Scientist: The binder covers a largely hydrophobic, helical surface near the C-terminus of Replication factor A protein 3 from Chloropicon. The target sequence is: MESGMDCSEPTPRVNYDIMQRYIGRKVRLVCKVEEWSGDSLKASTCDGQTVFIKPKQGSQYDTQFVEIEGVVENNTTVQEESYTAFGDSFDMQNYNKLCELSNGPVQELFL

The starting minibinder, 86 residues long, is: GKIDVMILGGSKYLFKVKKKDYEKVKKQMLKEHYKKVGKKLDVKSKLDKDGSYIIEVDVSNYKKYYDDDKNNMLVFLILSIAKILQ

Folding the sequences together gives this model.
């Protein structure tokens, strides 16, 4: 299956609360790295909840903040398909506003 | 969608817009920001490989005019864009 070839489908930006609407679907989620073992990433979301990221083979989460693009497997777990390092400083409260706006009052702009 | 927002580092936000909407979105952002805070919004714009445009804003340059809650810069800019693209 070439799921990455469906480029027209939007990839929503989510926080933990919004993520619950997207079980089984691909999302963008910014994570603060709390604990990284090589097998699982324990992270906190911009709305203060804990999630677990299943890394793609070869991924190394070497910065405090990362953006995960991946499929939501259940309420607390995302399977990574790709990631972007955001470094060691990032404004999670500002990001949360973006998540709420893009999935609420003006979500049609992003769909 | 009509726009997307991407993040470049900790404080830089990229507004990706379709070619047909670029000039009016850029104009709207600049106009509404100036009307709100009395200072010109400094943006960096470029044409992307897929024919869309990227408008880069560094929100750290404007922290004294906005906050992270009710007076949020991203919220203000996106709602301003929505007025002309919906």
């Amino acid at each position: 299956m070439e799921s990455g070839m469906d480029c027209s489908e939007p990839t929503p930006r989510v926080n933990y609360d919004i993520m619950q609407r997207y079980i089984g679907r691909k999302v963008r989620l910014v994570c603060k790295v709390e604990e990284w073992s090589g097998d699982s990433l324990k992270a906190s979301t911009c709305d203060g909840q804990t999630v677990f990221i299943k890394p793609k083979q070869g991924s190394q989460y070497d910065t405090q903040f990362v953006e995960i693009e991946g499929v939501v497997e259940n309420n607390t777990t995302v399977q990574e398909e790709s990631y972007t390092a955001f470094g060691d400083s990032f404004d999670m409260q500002n990001y949360n506003k973006l998540c709420e706006l893009s999935n609420g009052p003006v979500q049609e702009l992003f769909l | 969608g009509k726009i997307d927002v991407m993040i470049l580092g900790g404080s830089k936000y990229l507004f990706k817009v379709k070619k047909k909407d670029y000039e009016k979105v850029k104009k709207q952002m600049l106009k509404e920001h100036y009307k709100k805070v009395g200072k010109k919004l400094d943006v960096k714009s470029k044409l992307d490989k897929d024919g869309s445009y990227i408008i880069e804003v560094d929100v750290s340059n404007y922290k004294k005019y906005y906050d992270d809650d009710k007076n949020n810069m991203l919220v203000f800019l996106i709602l301003s864009i929505a007025k002309i693209l919906q």

Colleague: None of these binders has been made or assayed, so every structure and binding effect is a prediction. The binder's first strand and third helix cover target F90, L98, L101, L109 and F110.

Scientist: The first step is Y13D/N72W/I81T. Binder Y13 and N72 hydrogen-bond to target N94, N72 also meets K97, and I81 grazes L109. What happens?

Colleague: The variant is predicted to bind far more weakly, with no reliable placement. Disturbing both partners of N94 may be responsible. The starting sequence remains the working design.

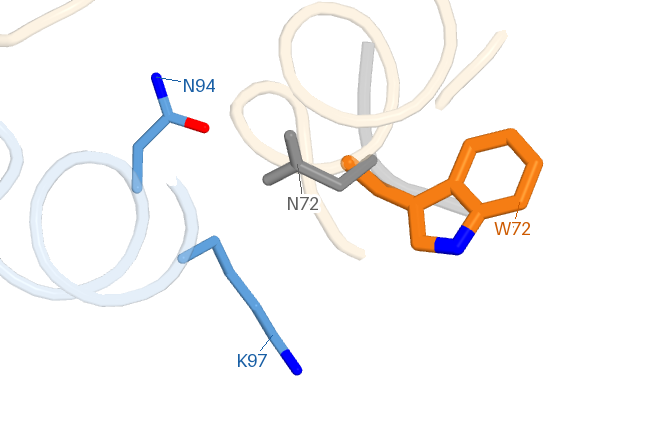
N72W is overlaid on the earlier pose near target N94 and K97, with the old side chain gray, the new one orange and target residues blue. Only one of the repeated predictions is pictured each time, with dashes for its possible hydrogen bonds; the text goes by what most predictions agree on, which may be fewer bonds.

Scientist: What about D4E/V75N/L85F? Binder D4 forms a salt bridge with target R28, while V75 rests on L101 and L85 on L109.

Colleague: It comes out far behind in the prediction. N75 and F85 keep those neighbors, but E4 loses the bridge and binder I7 leaves target F86. A longer acid may fit poorly, as may a polar amide against leucine.

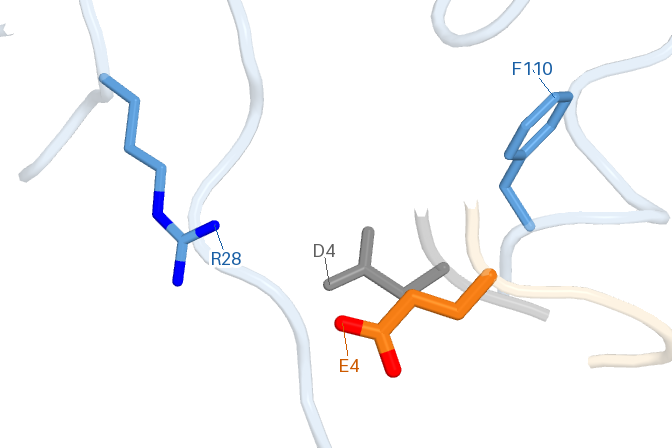
D4E is shown with target R28 and F110.

Scientist: And I7Q/L85A/Q86H? Binder I7 nestles among target F86, F90 and Y95, L85 meets L109, and Q86 brushes V106 and L109.

Colleague: These edits are expected to hurt badly, and the binding arrangement becomes uncertain. Glutamine probably suits that aromatic patch poorly, though its effect isn't isolated.

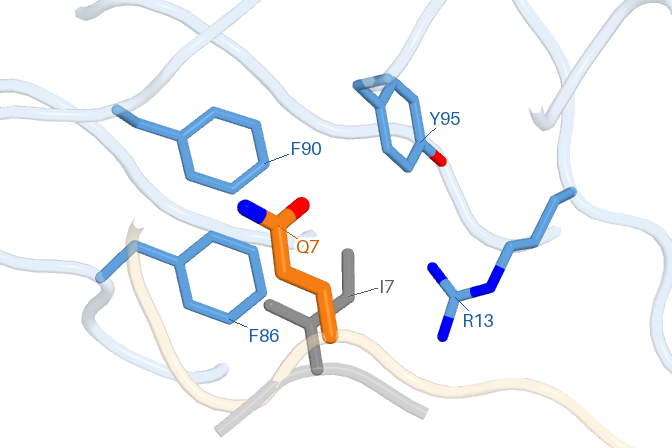
I7Q is overlaid on the earlier pose among target F86, F90 and Y95.

Scientist: How does Y13H fare, replacing the binder tyrosine that hydrogen-bonds to target N94?

Colleague: It is predicted to bind more tightly and becomes the working design. Histidine keeps the bond while the binder shifts: G1 pairs with target C7's backbone, and D4 reaches M5 and D6. Binder D68 moves away from the like-charged target D91, although I7 loses F86 and L79 loosens from L101. The benefit may come from this repositioning.

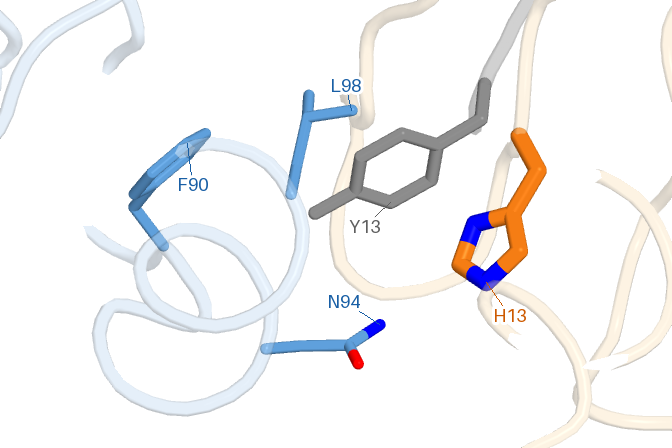
Y13H is shown with target F90, N94 and L98.

Scientist: Y62F removes a hydroxyl in the binder's second helix, where there's no lasting target contact. Does it matter?

Colleague: Much weaker binding is predicted, so it is dropped. F62 makes no lasting contact either, yet the binder sits differently. The contacts don't explain why.

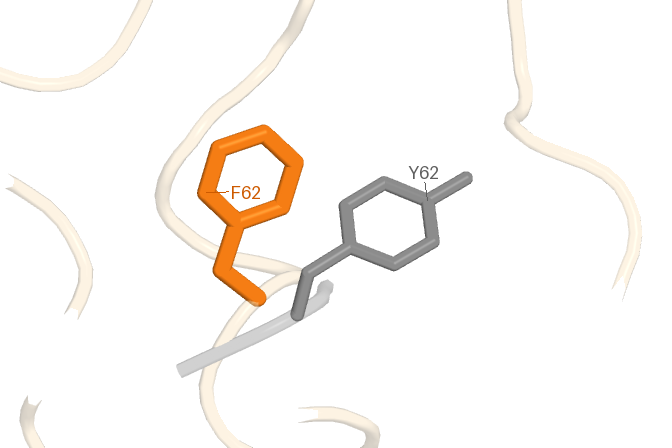
Y62F is shown with the old binder overlaid on the new pose and no target residue nearby.

Scientist: What does L79D do? That third-helix leucine only skims target L101 and V106.

Colleague: The prediction is essentially level, and leucine stays. Aspartate skims the same residues, suggesting a rim position exposed enough to tolerate charge.

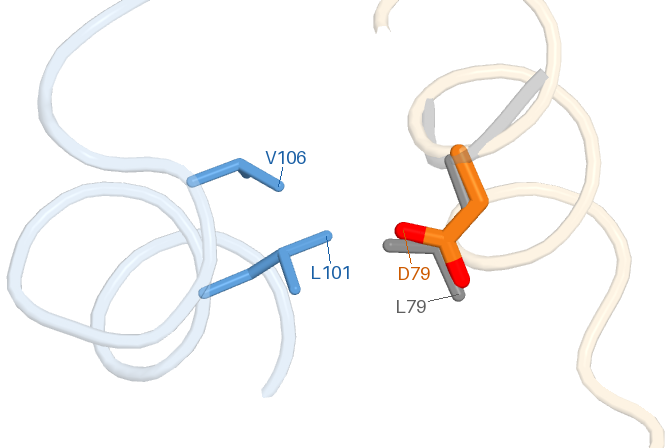
L79D is shown beside target L101 and V106.

Scientist: Take K18Q/L74F/L79Y. Binder K18 lies against target C7, while L74 lightly touches N94 and L98, and L79 skims L101 and V106.

Colleague: The prediction puts it far behind. Both aromatic rings make fuller contact, but the binder shifts, Q18 loses C7, and binder G1 and D4 lose their hold on target M5, D6 and C7. Extra bulk may tilt the binder away from that loop.

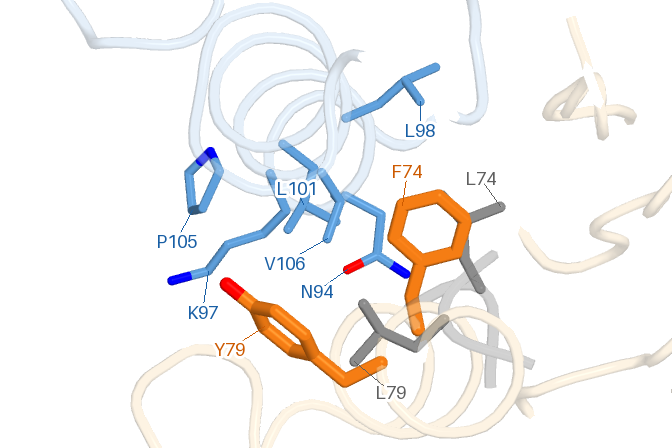
L74F/L79Y is shown with target N94, K97, L98, L101 and V106.

Scientist: And D4N/F15L/V75F? Binder D4 now bridges to target R13 and R28 and contacts M5 and D6. F15 grazes M5, and V75 meets K97 and L101.

Colleague: Binding is predicted to be far weaker, with no dependable arrangement. Asparagine lacks the charge that complements the arginines, and phenylalanine may crowd the target helix.

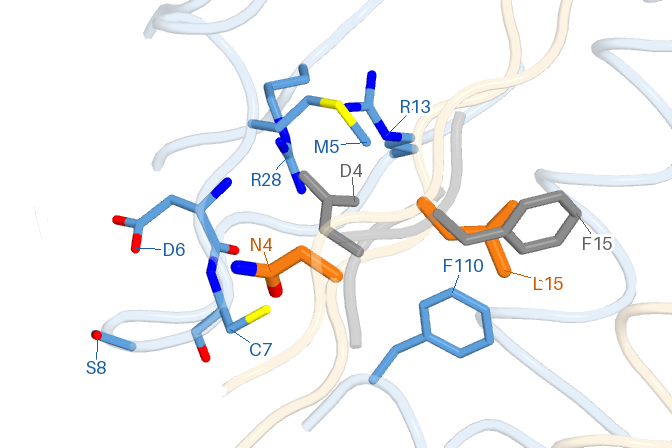
D4N/F15L is overlaid on the earlier pose near target M5, D6, R13 and R28.

Scientist: Next is F15W/K16M/D69Q. Binder F15 grazes target M5, K16 bonds to M5's backbone and lies along M5 and C7, and D69's backbone bonds to K97.

Colleague: That is expected to hurt greatly. Q69 gains a hydrogen bond to target Q93, but W15 and M16 disengage, and binder M6 loses target R13 and Y95. Methionine cannot donate lysine's side-chain hydrogen bond, which may contribute.

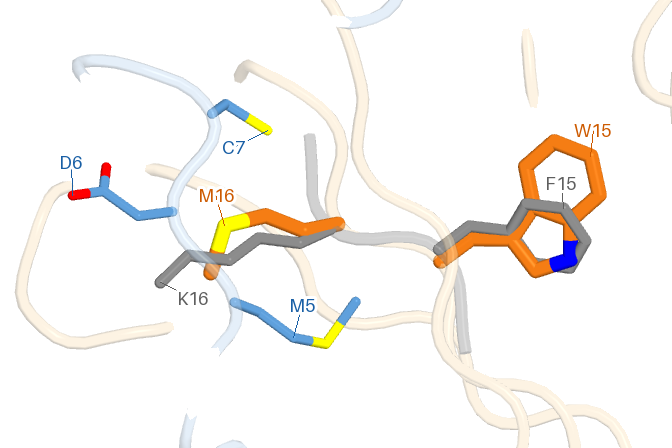
F15W/K16M is shown with target M5, D6 and C7.

Scientist: What about Y22A/L47I/K49E, in the binder's first helix, third strand and a loop? None has a persistent target contact.

Colleague: It falls far behind in the prediction. The new residues also stay clear. Binder I7 gains target L98, but G1 and D4 lose contacts with target M5, D6 and C7. Altered packing within the binder is a possible cause.

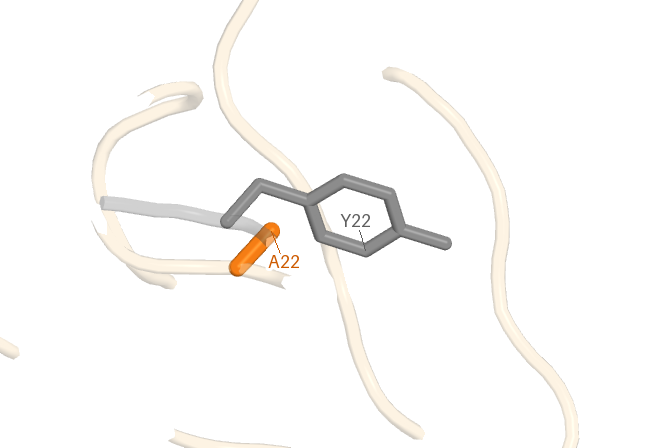
Y22A is shown with no target residue nearby.

Scientist: Then K46R/D68N/I78L? Binder K46 forms a salt bridge with target E2, D68 brushes K97, and I78 sits against L101 and F110.

Colleague: This variant is predicted to bind much more weakly, and its placement is unresolved. Leucine's different branching might fit poorly, but no single edit can be blamed. The working design still carries only Y13H.

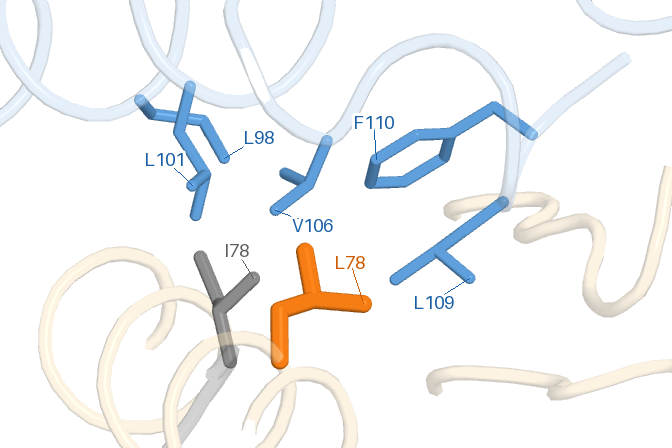
I78L is shown with target L98, L101 and F110.

Scientist: Consider G10K/Y34E/L79D. Binder G10, in a loop, and Y34, in the first helix, have no regular target partners, while L79 skims L101 and V106.

Colleague: It comes out ahead in the prediction, and all three edits are kept. K10 lies against target F90 and binder G9 pairs with D91's backbone, although H13's bond to N94 and some packing by binder K2 and L8 are lost. Lysine's long hydrocarbon stem plausibly suits the aromatic ring. L79D alone was neutral, but this step cannot apportion credit.

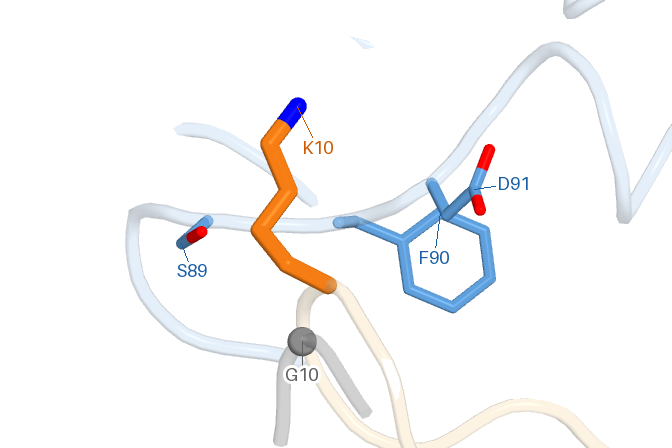
G10K is shown beside target S89, F90 and D91.

Scientist: What of H13Y/K40E/S60D? Binder H13 now only grazes target N94, while K40 in a loop and S60 in the second helix lack stable contacts.

Colleague: Together they are expected to help, and they join the working design. Y13 restores the N94 hydrogen bond and binder N72 meets target K97, while binder D69 loses a salt bridge to K97 and L74 leaves L98. Histidine was favored earlier, so tyrosine's longer reach may suit only the updated design, or the added acids may contribute.

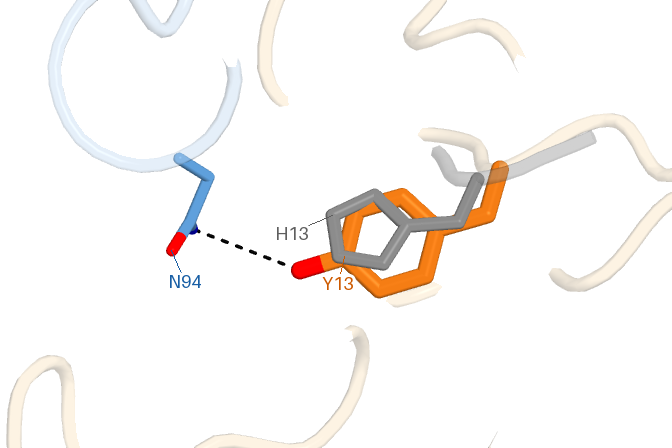
H13Y is shown with target N94.

Scientist: And D4Y/K10R/L14Y? Binder D4 holds target R13, R28, M5 and D6, K10 contacts F90 and D91, and L14 touches M5.

Colleague: Far weaker binding is predicted, without a trustworthy pose, so these are set aside. Replacing a small acid between arginines with a bulky neutral ring is a likely contributor.

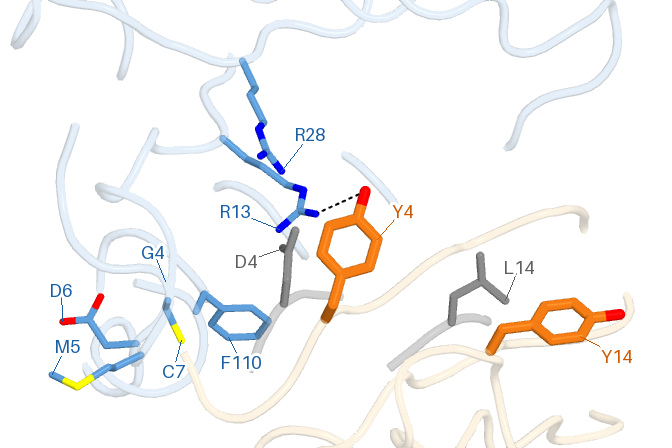
D4Y/L14Y is shown with target M5, D6, R13 and R28.

Scientist: How about G1Y/V5I/I78W? Binder G1 pairs with the backbone of target C7 and S8. V5 bonds to R13 through its backbone and meets L98 and F110, while I78 meets L101 and F110.

Colleague: The combination is expected to hurt severely, and no clear placement emerges. All three residues grow, perhaps overfilling an already snug interface.

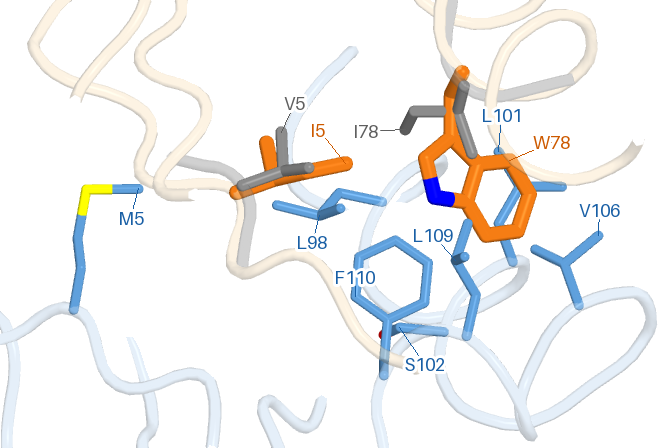
V5I/I78W is overlaid on the earlier pose near target L98, L101 and F110.

Scientist: What does K2R do? Binder K2 makes a backbone-to-backbone hydrogen bond with target L109.

Colleague: Predicted binding is about unchanged, so lysine stays. Arginine keeps the bond, presumably because it doesn't depend on the side chain.

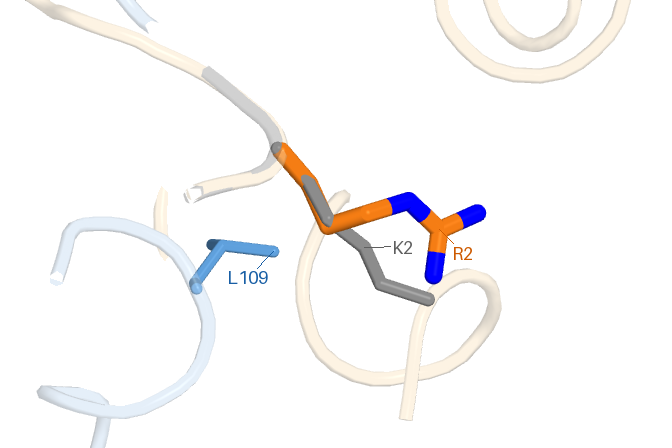
K2R is shown beside target L109.

Scientist: Which design is best overall?

Colleague: The one carrying G10K/Y34E/K40E/S60D/L79D, with position 13 back to tyrosine. It is predicted to bind far more tightly than the start, with a confidently modelled interface: GKIDVMILGKSKYLFKVKKKDYEKVKKQMLKEHEKKVGKELDVKSKLDKDGSYIIEVDVDNYKKYYDDDKNNMLVFLIDSIAKILQ

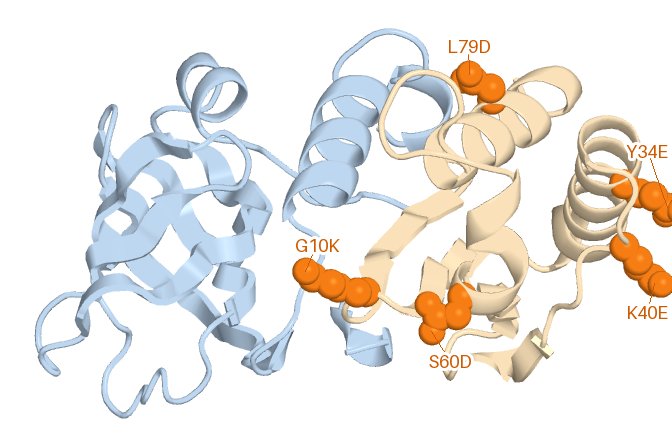
The final complex shows the target in pale blue and the binder in pale orange, with side chains that differ from the start as orange spheres.

Scientist: So what does this target want from a binder?

Colleague: The predictions favor aliphatic side chains at binder I3, V5, I7, V75 and I78, covering target F90, Y95, L98, L101, L109 and F110. Around them, they favor a short acid at D4 for target R13 and R28, a hydrogen-bonding ring at 13 near N94, lysine at 16 for the M5 loop, and possibly lysine at 10 against F90. Binder position 79 tolerates an acid, and position 2 takes lysine or arginine.

They disfavor extra bulk or polarity in the hydrophobic center, replacing D4, and loosening the hold on the target's N-terminal loop, though those lessons rest on combined edits. Even positions away from the interface need care, as Y62F suggests.